Antibody recognition of a Stenomitos frigidus acetyltransferase

A tryptophan, set in a short helix beside a cysteine, is the most distinctive residue of this site on an acetyltransferase from Stenomitos frigidus. The target sequence may represent just one domain of the enzyme, and the binder is an antibody Fv. All structures and effects on binding are computed from a model's assessment of the interface, not measured.

Target: MLLQDKRTGSLIEVVEIVDLINPAKDKISGRVQSGEEEQDKEPIAKATLVFPSGESLPRCWIDADYRETKTSGK

Starting Fv: VH: QVQLRESGPGLVKPSQTLSLTCTVSGDSISTARYFWNWIRQRPGRGLEWIGYILIGVNTDYNPSLRSRIAISLETAKNQLSLRLSSVSAADTAIYYCARLDIVFVSGVVNLYFAFWGQGTLVTVSS VL: DIQMTQSPSSLSASVGDRVTITCRASHNLTSALNWYQQKPGKAPKLLIYAASNLESGVPSRFSGSGSRTDFTLTISSLQPEDFAAYYCQQGRGMLATFGQGTRLEIK

Co-folded model of the target and the binder:
């Protein structure tokens, strides 16, 4: 699965999809796509990632409080 | 082939703790690849997700039930467990265990329940 | 929270009829929507995954369509064994959400 780093425009190969969809994880293990050579895995913050179309990741993958009601001022 | 089977008492008194076990055969629950879930169905009602466990990572629960739920694994027996405290008649249901699978096909990540236990009825009655 | 609204709640039909059941999501699922069949006293069984893909062993009279928020399950020619409850489920997030179900009964 390929995502895009919105800061650099680089494509990122997601190593573990489980980490991507789990809102308890703030980072994924990814490989930056750089020409023909395979890169090493590195931790990449989900907050910097979008789909290659530019669309944002679903909130249910990134916000652990997605289903909880937030109380203001607490 | 993966098979799941629920077991536990069929009758529980109000205010007690409901305890269920799901035995998994044909696969190991010791791998961090699958989300093992509990789902229930109240009489005449739809399916209600209770929670999941991912071994070595985390649990998460339905917010409406979170304060009363504990899901755990017994890896030596290849089992997952559900404990639901302070039960009432509203907790009468068929309880299922199910494995949540992750697939990535044609650019889409999808999560679905391909494997279910047969279900076990728990009645909460005085 | 991803809400799933399923309609109709119940439906009466005859063998040979074409039946359509709909599911609407509160959030964009892309195509991450699954359909289940549940017969009385049995666990749910996966029919359709990712909106339109038939699970292995599911008869071709079942089909799924839709994307984003609006999805449809179609049974092209009802058989006696198709009288059951049907549920949609959002496959986008790990905190699973089901539609309230549709009971399909013999007319």
């Amino acid at each position: 699965m390929l995502l895009q780093d919105k800061r650099t425009g680089s494509l990122i190969e997601v190593v573990e999809i489980v980490d991507l969809i789990n809102p308890a994880k703030d980072k994924i293990s990814g490989r930056v796509q750089s020409g023909e050579e395979e890169q090493d895995k590195e931790p990449i913050a989900k907050a910097t990632l979008v789909f290659p179309s530019g669309e944002s990741l679903p909130r249910c993958w990134i916000d652990a409080d997605y289903r909880e009601t937030k109380t203001s001022g607490k | 082939q993966v098979q799941l089977r629920e077991s536990g008492p069929g009758l529980v008194k109000p205010s007690q703790t409901l305890s269920l076990t799901c035995t998994v055969s044909g696969d190991s629950i010791s791998t961090a690849r699958y989300f093992w879930n509990w789902i229930r169905q109240r009489p005449g009602r739809g399916l209600e997700w209770i929670g999941y466990i991912l071994i070595g990572v985390n649990t998460d629960y339905n917010p409406s039930l979170r304060s009363r739920i504990a899901i755990s694994l017994e890896t030596a027996k290849n089992q997952l467990s559900l404990r639901l405290s302070s039960v009432s008649a509203a907790d009468t249901a068929i309880y299922y265990c199910a494995r949540l699978d992750i697939v990535f096909v044609s650019g889409v990540v999808n999560l679905y329940f391909a494997f279910w236990g047969q279900g076990t009825l728990v009645t909460v009655s005085s | 929270d991803i809400q799933m609204t399923q309609s109709p709640s119940s439906l009466s039909a005859s063998v040979g009829d074409r039946v359509t059941i709909t599911c609407r999501a509160s959030h964009n699922l892309t195509s991450a929507l699954n359909w289940y069949q549940q017969k009385p006293g049995k666990a749910p069984k996966l029919l359709i995954y990712a909106a339109s893909n038939l699970e292995s062993g599911v008869p071709s009279r079942f089909s799924g369509s839709g994307s984003r928020t609006d999805f449809t399950l179609t049974i092209s020619s009802l058989q006696p064994e198709d009288f059951a409850a049907y549920y949609c489920q959002q496959g986008r997030g790990m905190l699973a959400t089901f539609g309230q179900g549709t009971r399909l009964e013999i007319k």

Numbering runs sequentially along each chain. Antibody residues are marked VH or VL, and unmarked residues belong to the target. Around Trp61 lie Pro58, Cys60, Tyr66 and Arg67. Another helix presents Ile17, Val18 and Ile21, followed by a loop from Asn22 to Lys25, and the N-terminal Met1 completes the site. Each candidate is made from, and compared with, the best design so far, called the incumbent.

1. With VH L54F and VH N58L, both in CDR-H2, predicted binding is about unchanged. VH Leu54 only grazes Val18 and Asn22, while VH Asn58 hydrogen-bonds to Asn22. The candidate docks differently, with the phenylalanine against Met1, Phe51 and Trp61 and the new leucine against Met1. Nonpolar packing replaces a polar bond to no net advantage, and the starting design remains the incumbent.

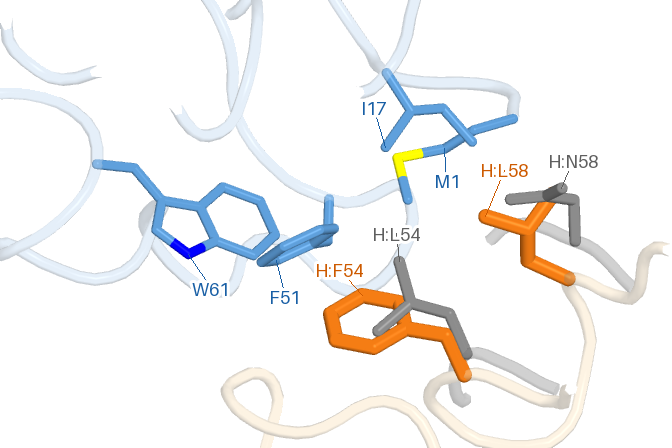
VH L54F and N58L near Met1, Ile17, Phe51 and Trp61, with the old binder laid onto the new pose (old side chains gray, new ones orange, target residues blue). These views use one predicted model apiece and draw its polar contacts as dashes; the discussion ignores those that don't recur across predictions.

2. VH I102L together with VL R92S is predicted to impair binding. In CDR-H3, VH Ile102 rests on Val18 and Ile21; in CDR-L3, VL Arg92 lies against Pro58 and makes a backbone hydrogen bond to Trp61. The candidate has no reliable pose. Serine may be too short to cover the proline, or leucine's different branching may fit the helix poorly.

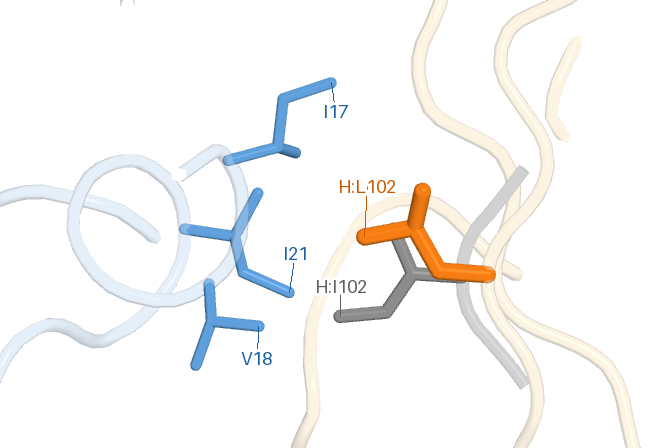
VH I102L, laid onto the earlier pose, with Ile17, Val18 and Ile21.

3. Combining VH F104N with VL L95P brings a large predicted loss. The incumbent's VH Phe104, in CDR-H3, covers Met1 and Ile17, and VL Leu95, in CDR-L3, leans on Arg67. The model cannot place the candidate with confidence. Asparagine puts an amide at a greasy position and proline constrains the loop backbone, so either could be responsible.

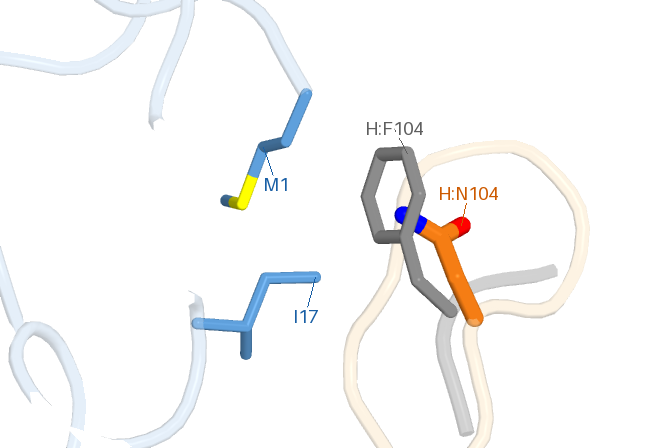
VH F104N, laid onto the earlier pose, with Met1 and Ile17.

4. VH R33K and VL R92L are predicted to improve binding, and both pass into a new incumbent. VL Leu92 keeps the arginine's Pro58 contact and backbone bond to Trp61, and adds packing against Cys60 and Trp61. An uncharged, branched side chain plausibly suits this nonpolar patch. VH residue 33, in CDR-H1, merely brushes Val18 in either form, though its contribution cannot be separated.

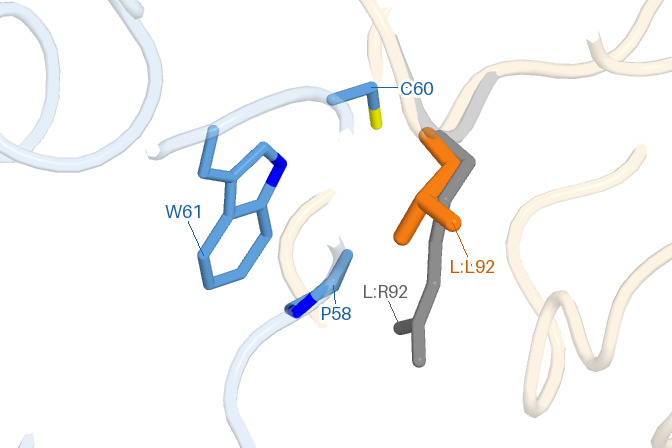
VL R92L with Pro58, Cys60 and Trp61.

5. The candidate bearing VH L54N and VL L92S is much less likely to bind, by the model. No dependable pose emerges. VH Leu54 has only a marginal hold on Val18 and Asn22, whereas VL Leu92 covers Pro58, Cys60 and Trp61. Losing that cover is the likelier cause, as serine here also accompanies the loss in candidate 2.

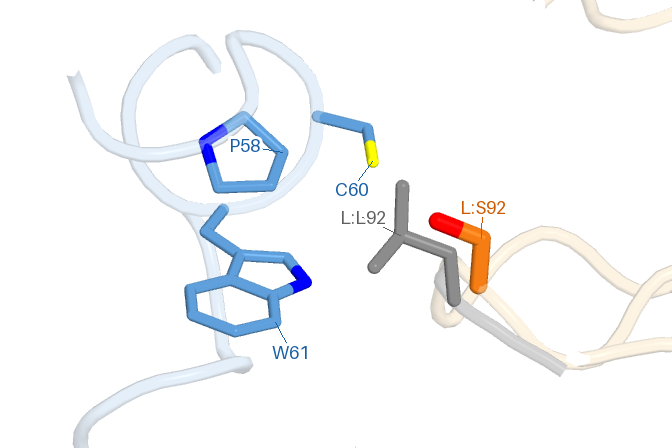
VL L92S with Pro58, Cys60 and Trp61.

6. When VH F104K is paired with VH L111A, the modelled interface deteriorates sharply. These CDR-H3 positions cover Met1 and Ile17, and Ile21, respectively, and the candidate's placement is uncertain without their original side chains. Lysine would bring a charge to a hydrophobic surface, and alanine probably falls short of Ile21.

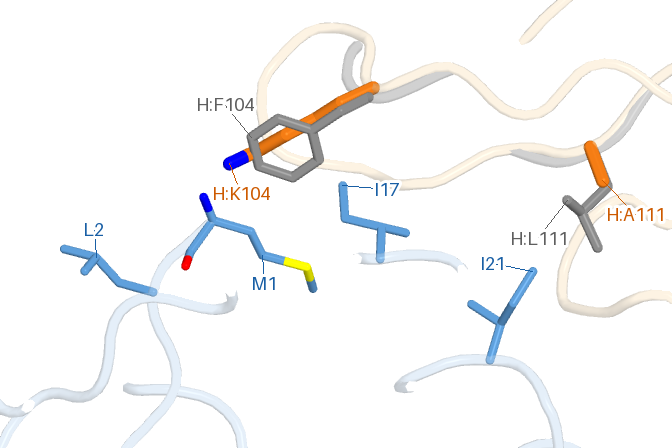
VH F104K and L111A, laid onto the earlier pose, with Met1, Leu2, Ile17 and Ile21.

7. VH F104L with VL G93D gives a predicted gain, and both substitutions are carried forward. VH Leu104 keeps Met1 but gives up Ile17, which VH Ile102 now reaches. In CDR-L3, VL Gly93 scarcely meets Cys60 and Tyr66; the aspartate packs against Cys60 and forms a salt bridge with Arg67. VH Asp60 also pairs with Arg67, and VL His27 hydrogen-bonds to Tyr66. Meanwhile, VH Pro63 and VL Asp1 leave Arg67, and VL Leu95 leaves Tyr66. Giving the arginine acidic partners plausibly outweighs the lost packing.

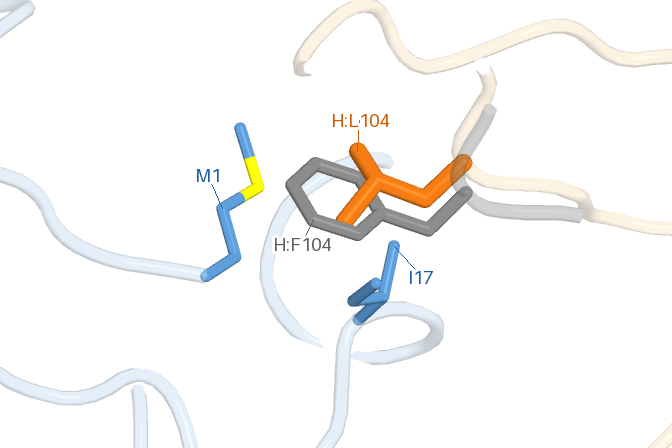
VH F104L with Met1 and Ile17.

8. The substitutions VH F35V and VH V103S are predicted to boost binding, so this candidate becomes the incumbent. In CDR-H1, VH Phe35 packs against Val18, which the smaller valine hardly reaches. VH residue 103, in CDR-H3, has no lasting target contact before or after. The contacts do not explain the gain.

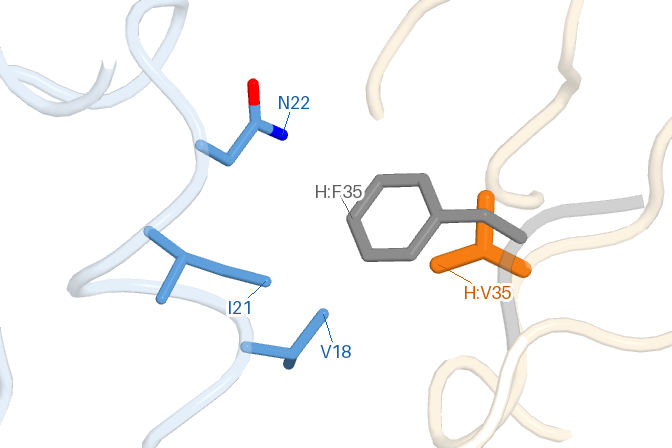
VH F35V with Val18, Ile21 and Asn22.

9. A large predicted loss follows from VH L54F and VL L95V. VH Leu54 by now sits against Val18, as does its replacement, and VL residue 95 stays on Arg67. With the partners unchanged, the cause is unclear. The ring may crowd this pose, since candidate 1 accommodates it in a different one, or valine may cover the arginine less well.

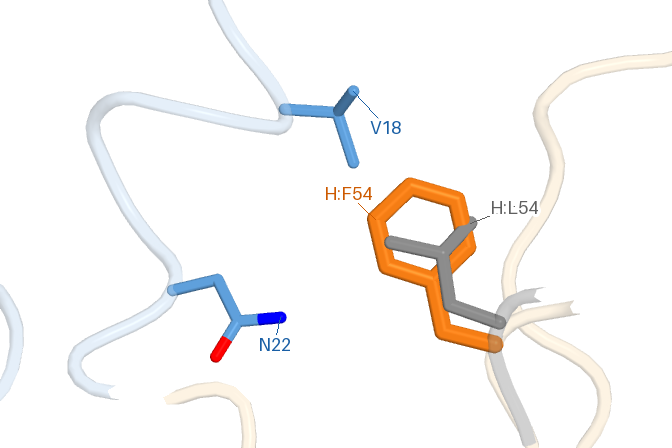
VH L54F with Val18 and Asn22.

10. VH S106G plus VL A32R leaves predicted binding much as it was. VH residue 106, in CDR-H3, makes no persistent contact either way. In CDR-L1, arginine extends farther than alanine but only skims Phe51 and Trp61. Both positions appear peripheral, and the incumbent stands.

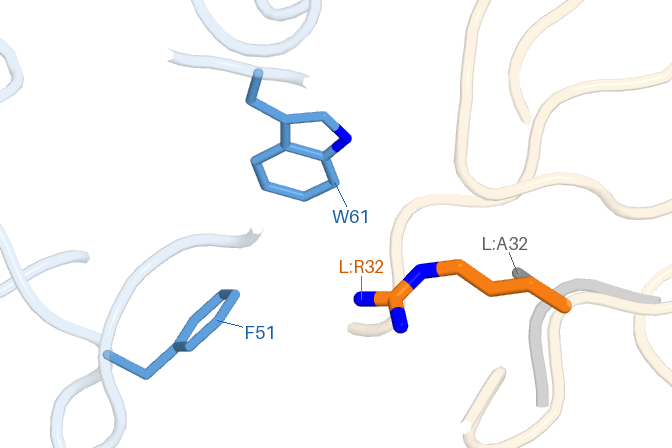
VL A32R with Phe51 and Trp61.

11. On introducing VH I29V and VL M94L, the modelled interface neither improves nor deteriorates appreciably. VH residue 29, in CDR-H1, stays off the target. In CDR-L3, leucine lies against Ile21 and Asn22 just as methionine does, suggesting that either nonpolar chain serves. VH Leu104 loses an Ile17 contact that it has regained in the incumbent. Neither substitution is kept.

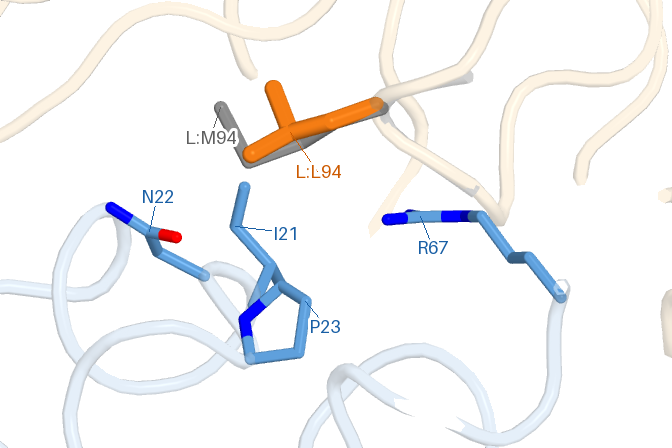
VL M94L with Ile21, Asn22, Pro23 and Arg67.

12. VH Y52F and VL D93N are predicted to diminish binding greatly. Without its hydroxyl, VH residue 52 in CDR-H2 loses a faint contact with Asn22. VL Asn93 still packs against Cys60, but the salt bridge to Arg67 is gone. Because asparagine is close to aspartate in shape, the missing charge is the natural suspect, though the tyrosine may also matter.

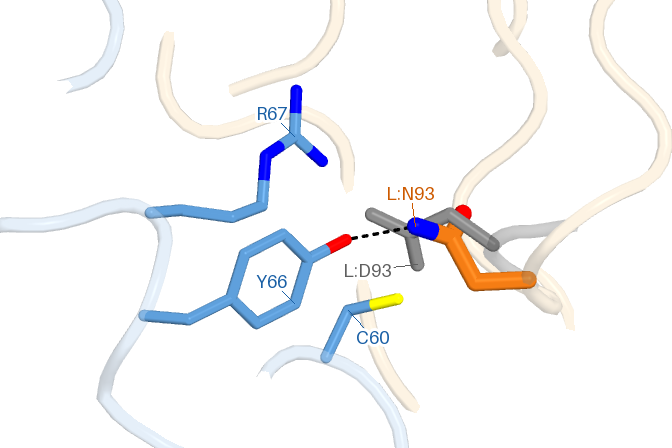
VL D93N with Cys60, Tyr66 and Arg67.

13. With VH N58S and VL D93S, the Fv is less likely to bind, by the model. VH Ser58 preserves the hydrogen bond to Asn22 but not asparagine's packing on Ala24. VL Ser93 retains Cys60 and forfeits the salt bridge. VH Pro63 returns to Arg67, and the framework's VH Arg66 comes close to that like charge. Again, the target arginine seems to need an acidic partner.

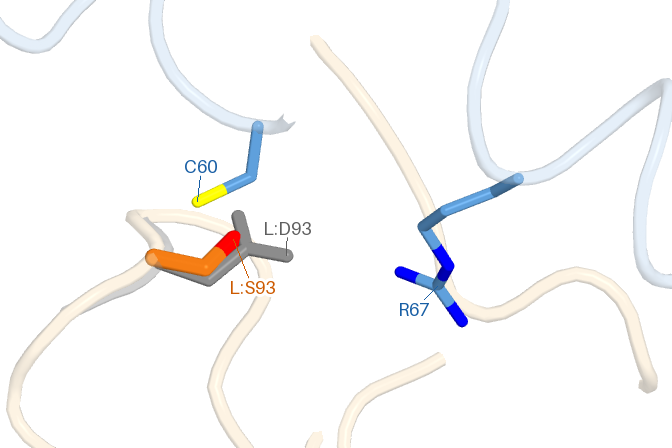
VL D93S with Cys60 and Arg67.

14. The pair VL L92Y and VL M94L produces a steep predicted loss. VL Tyr92 keeps only Cys60, surrendering Pro58 and both the packing and backbone bond with Trp61. VL Leu94 stays on Ile21 and Asn22, and VH Leu104 slips off Ile17. Those last features also appear, without penalty, in candidate 11, which suggests that tyrosine is too bulky here.

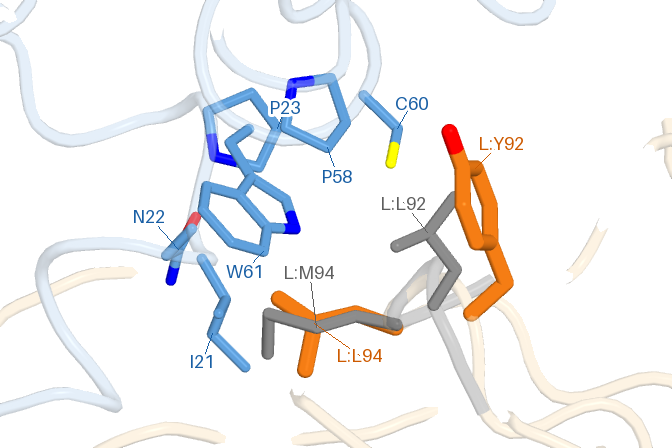
VL L92Y and M94L with Ile21, Asn22, Pro23, Pro58, Cys60 and Trp61.

15. VH L104A combined with VH L111Y is predicted to impair binding severely. The incumbent's leucines cover Met1 and Ile17, and Ile21, respectively, but the candidate yields no trustworthy pose. Alanine could leave a gap at the first position, and tyrosine could overfill the second.

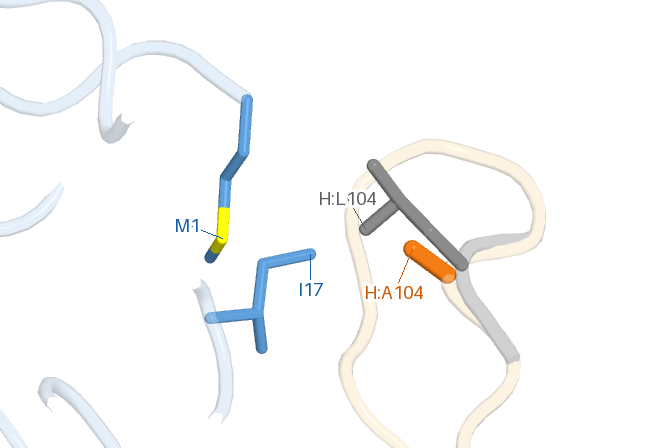
VH L104A, laid onto the earlier pose, with Met1 and Ile17.

16. Under VH I102F and VL D93G, the modelled interface deteriorates markedly. VH Ile102 spans Ile17, Val18 and Ile21, whereas phenylalanine meets only Ile17. Glycine removes the salt bridge and just grazes Cys60 and Tyr66. VH Leu54 leaves Val18 and VH Leu104 leaves Ile17, while VH Pro63 regains Arg67 and VL Asp1 makes a backbone hydrogen bond with Tyr66. Both the helix packing and the charge pairing appear to suffer.

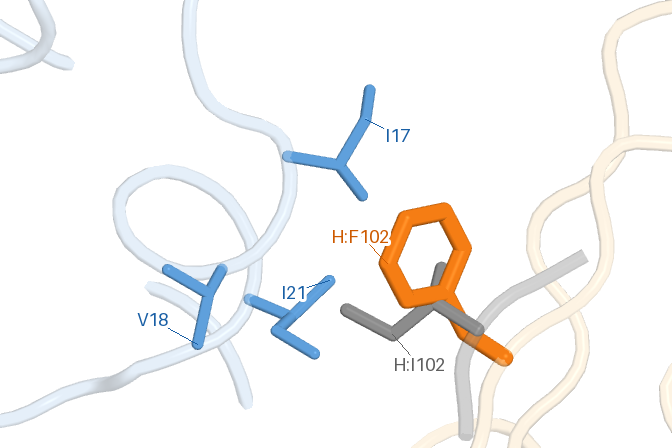
VH I102F with Ile17, Val18 and Ile21.

17. For VH N58L with VH G107T, the result is a large predicted loss. Leucine keeps Ala24 but cannot hydrogen-bond to Asn22, and VH residue 107, in CDR-H3, remains at the fringe of Met1. The pose shifts, and VH Val57 parts from Lys25. The polar bond may help hold this pose, as candidate 1 also moves without it, although threonine could instead strain a loop that needs glycine.

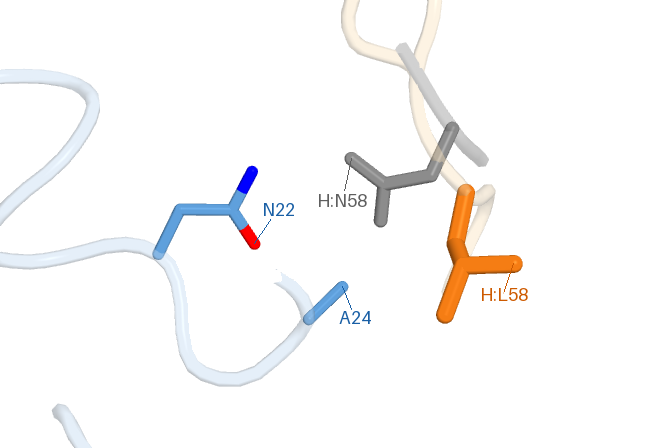
VH N58L with Asn22 and Ala24.

The best design is candidate 8, which carries VH R33K, F35V, V103S and F104L with VL R92L and G93D. Its interface is modelled with confidence, and it is predicted to bind far better than the starting Fv.

Final Fv: VH: QVQLRESGPGLVKPSQTLSLTCTVSGDSISTAKYVWNWIRQRPGRGLEWIGYILIGVNTDYNPSLRSRIAISLETAKNQLSLRLSSVSAADTAIYYCARLDISLVSGVVNLYFAFWGQGTLVTVSS VL: DIQMTQSPSSLSASVGDRVTITCRASHNLTSALNWYQQKPGKAPKLLIYAASNLESGVPSRFSGSGSRTDFTLTISSLQPEDFAAYYCQQGLDMLATFGQGTRLEIK

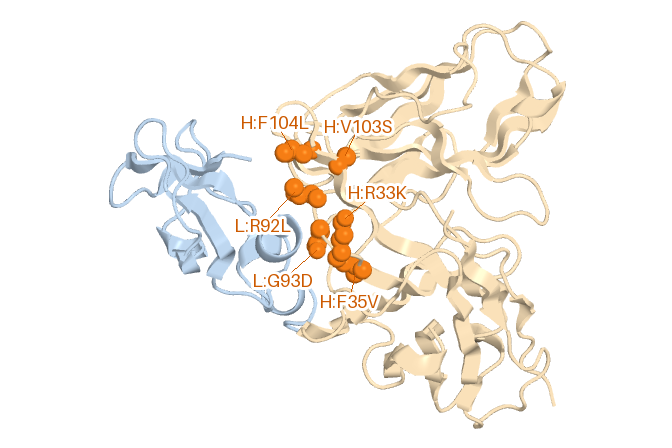
The whole final complex, with the target pale blue, the binder pale orange and side chains that differ from the start as orange spheres.

The predictions favor medium-sized aliphatic side chains on this target's nonpolar surfaces, though paired substitutions make individual preferences a matter of inference. VL Leu92 covers Pro58, Cys60 and Trp61. VH Ile102, Leu104, Val109 and Leu111 share Met1 and the helix bearing Ile17, Val18 and Ile21, supported by VH Leu54 and by methionine or leucine at VL 94. At the polar margins, the model prefers aspartate at VL 93, which joins VH Asp60 and VL Leu95 around Arg67, along with hydrogen bonds from VH Asn58 to Asn22 and from VL His27 to Tyr66.

The predictions argue against removing the charge at VL 93, placing serine at VL 92, and putting small or polar residues at VH 104. They also discourage aromatic rings at VL 92, VH 102 and VH 111, where a matching shape appears to count for more than added bulk.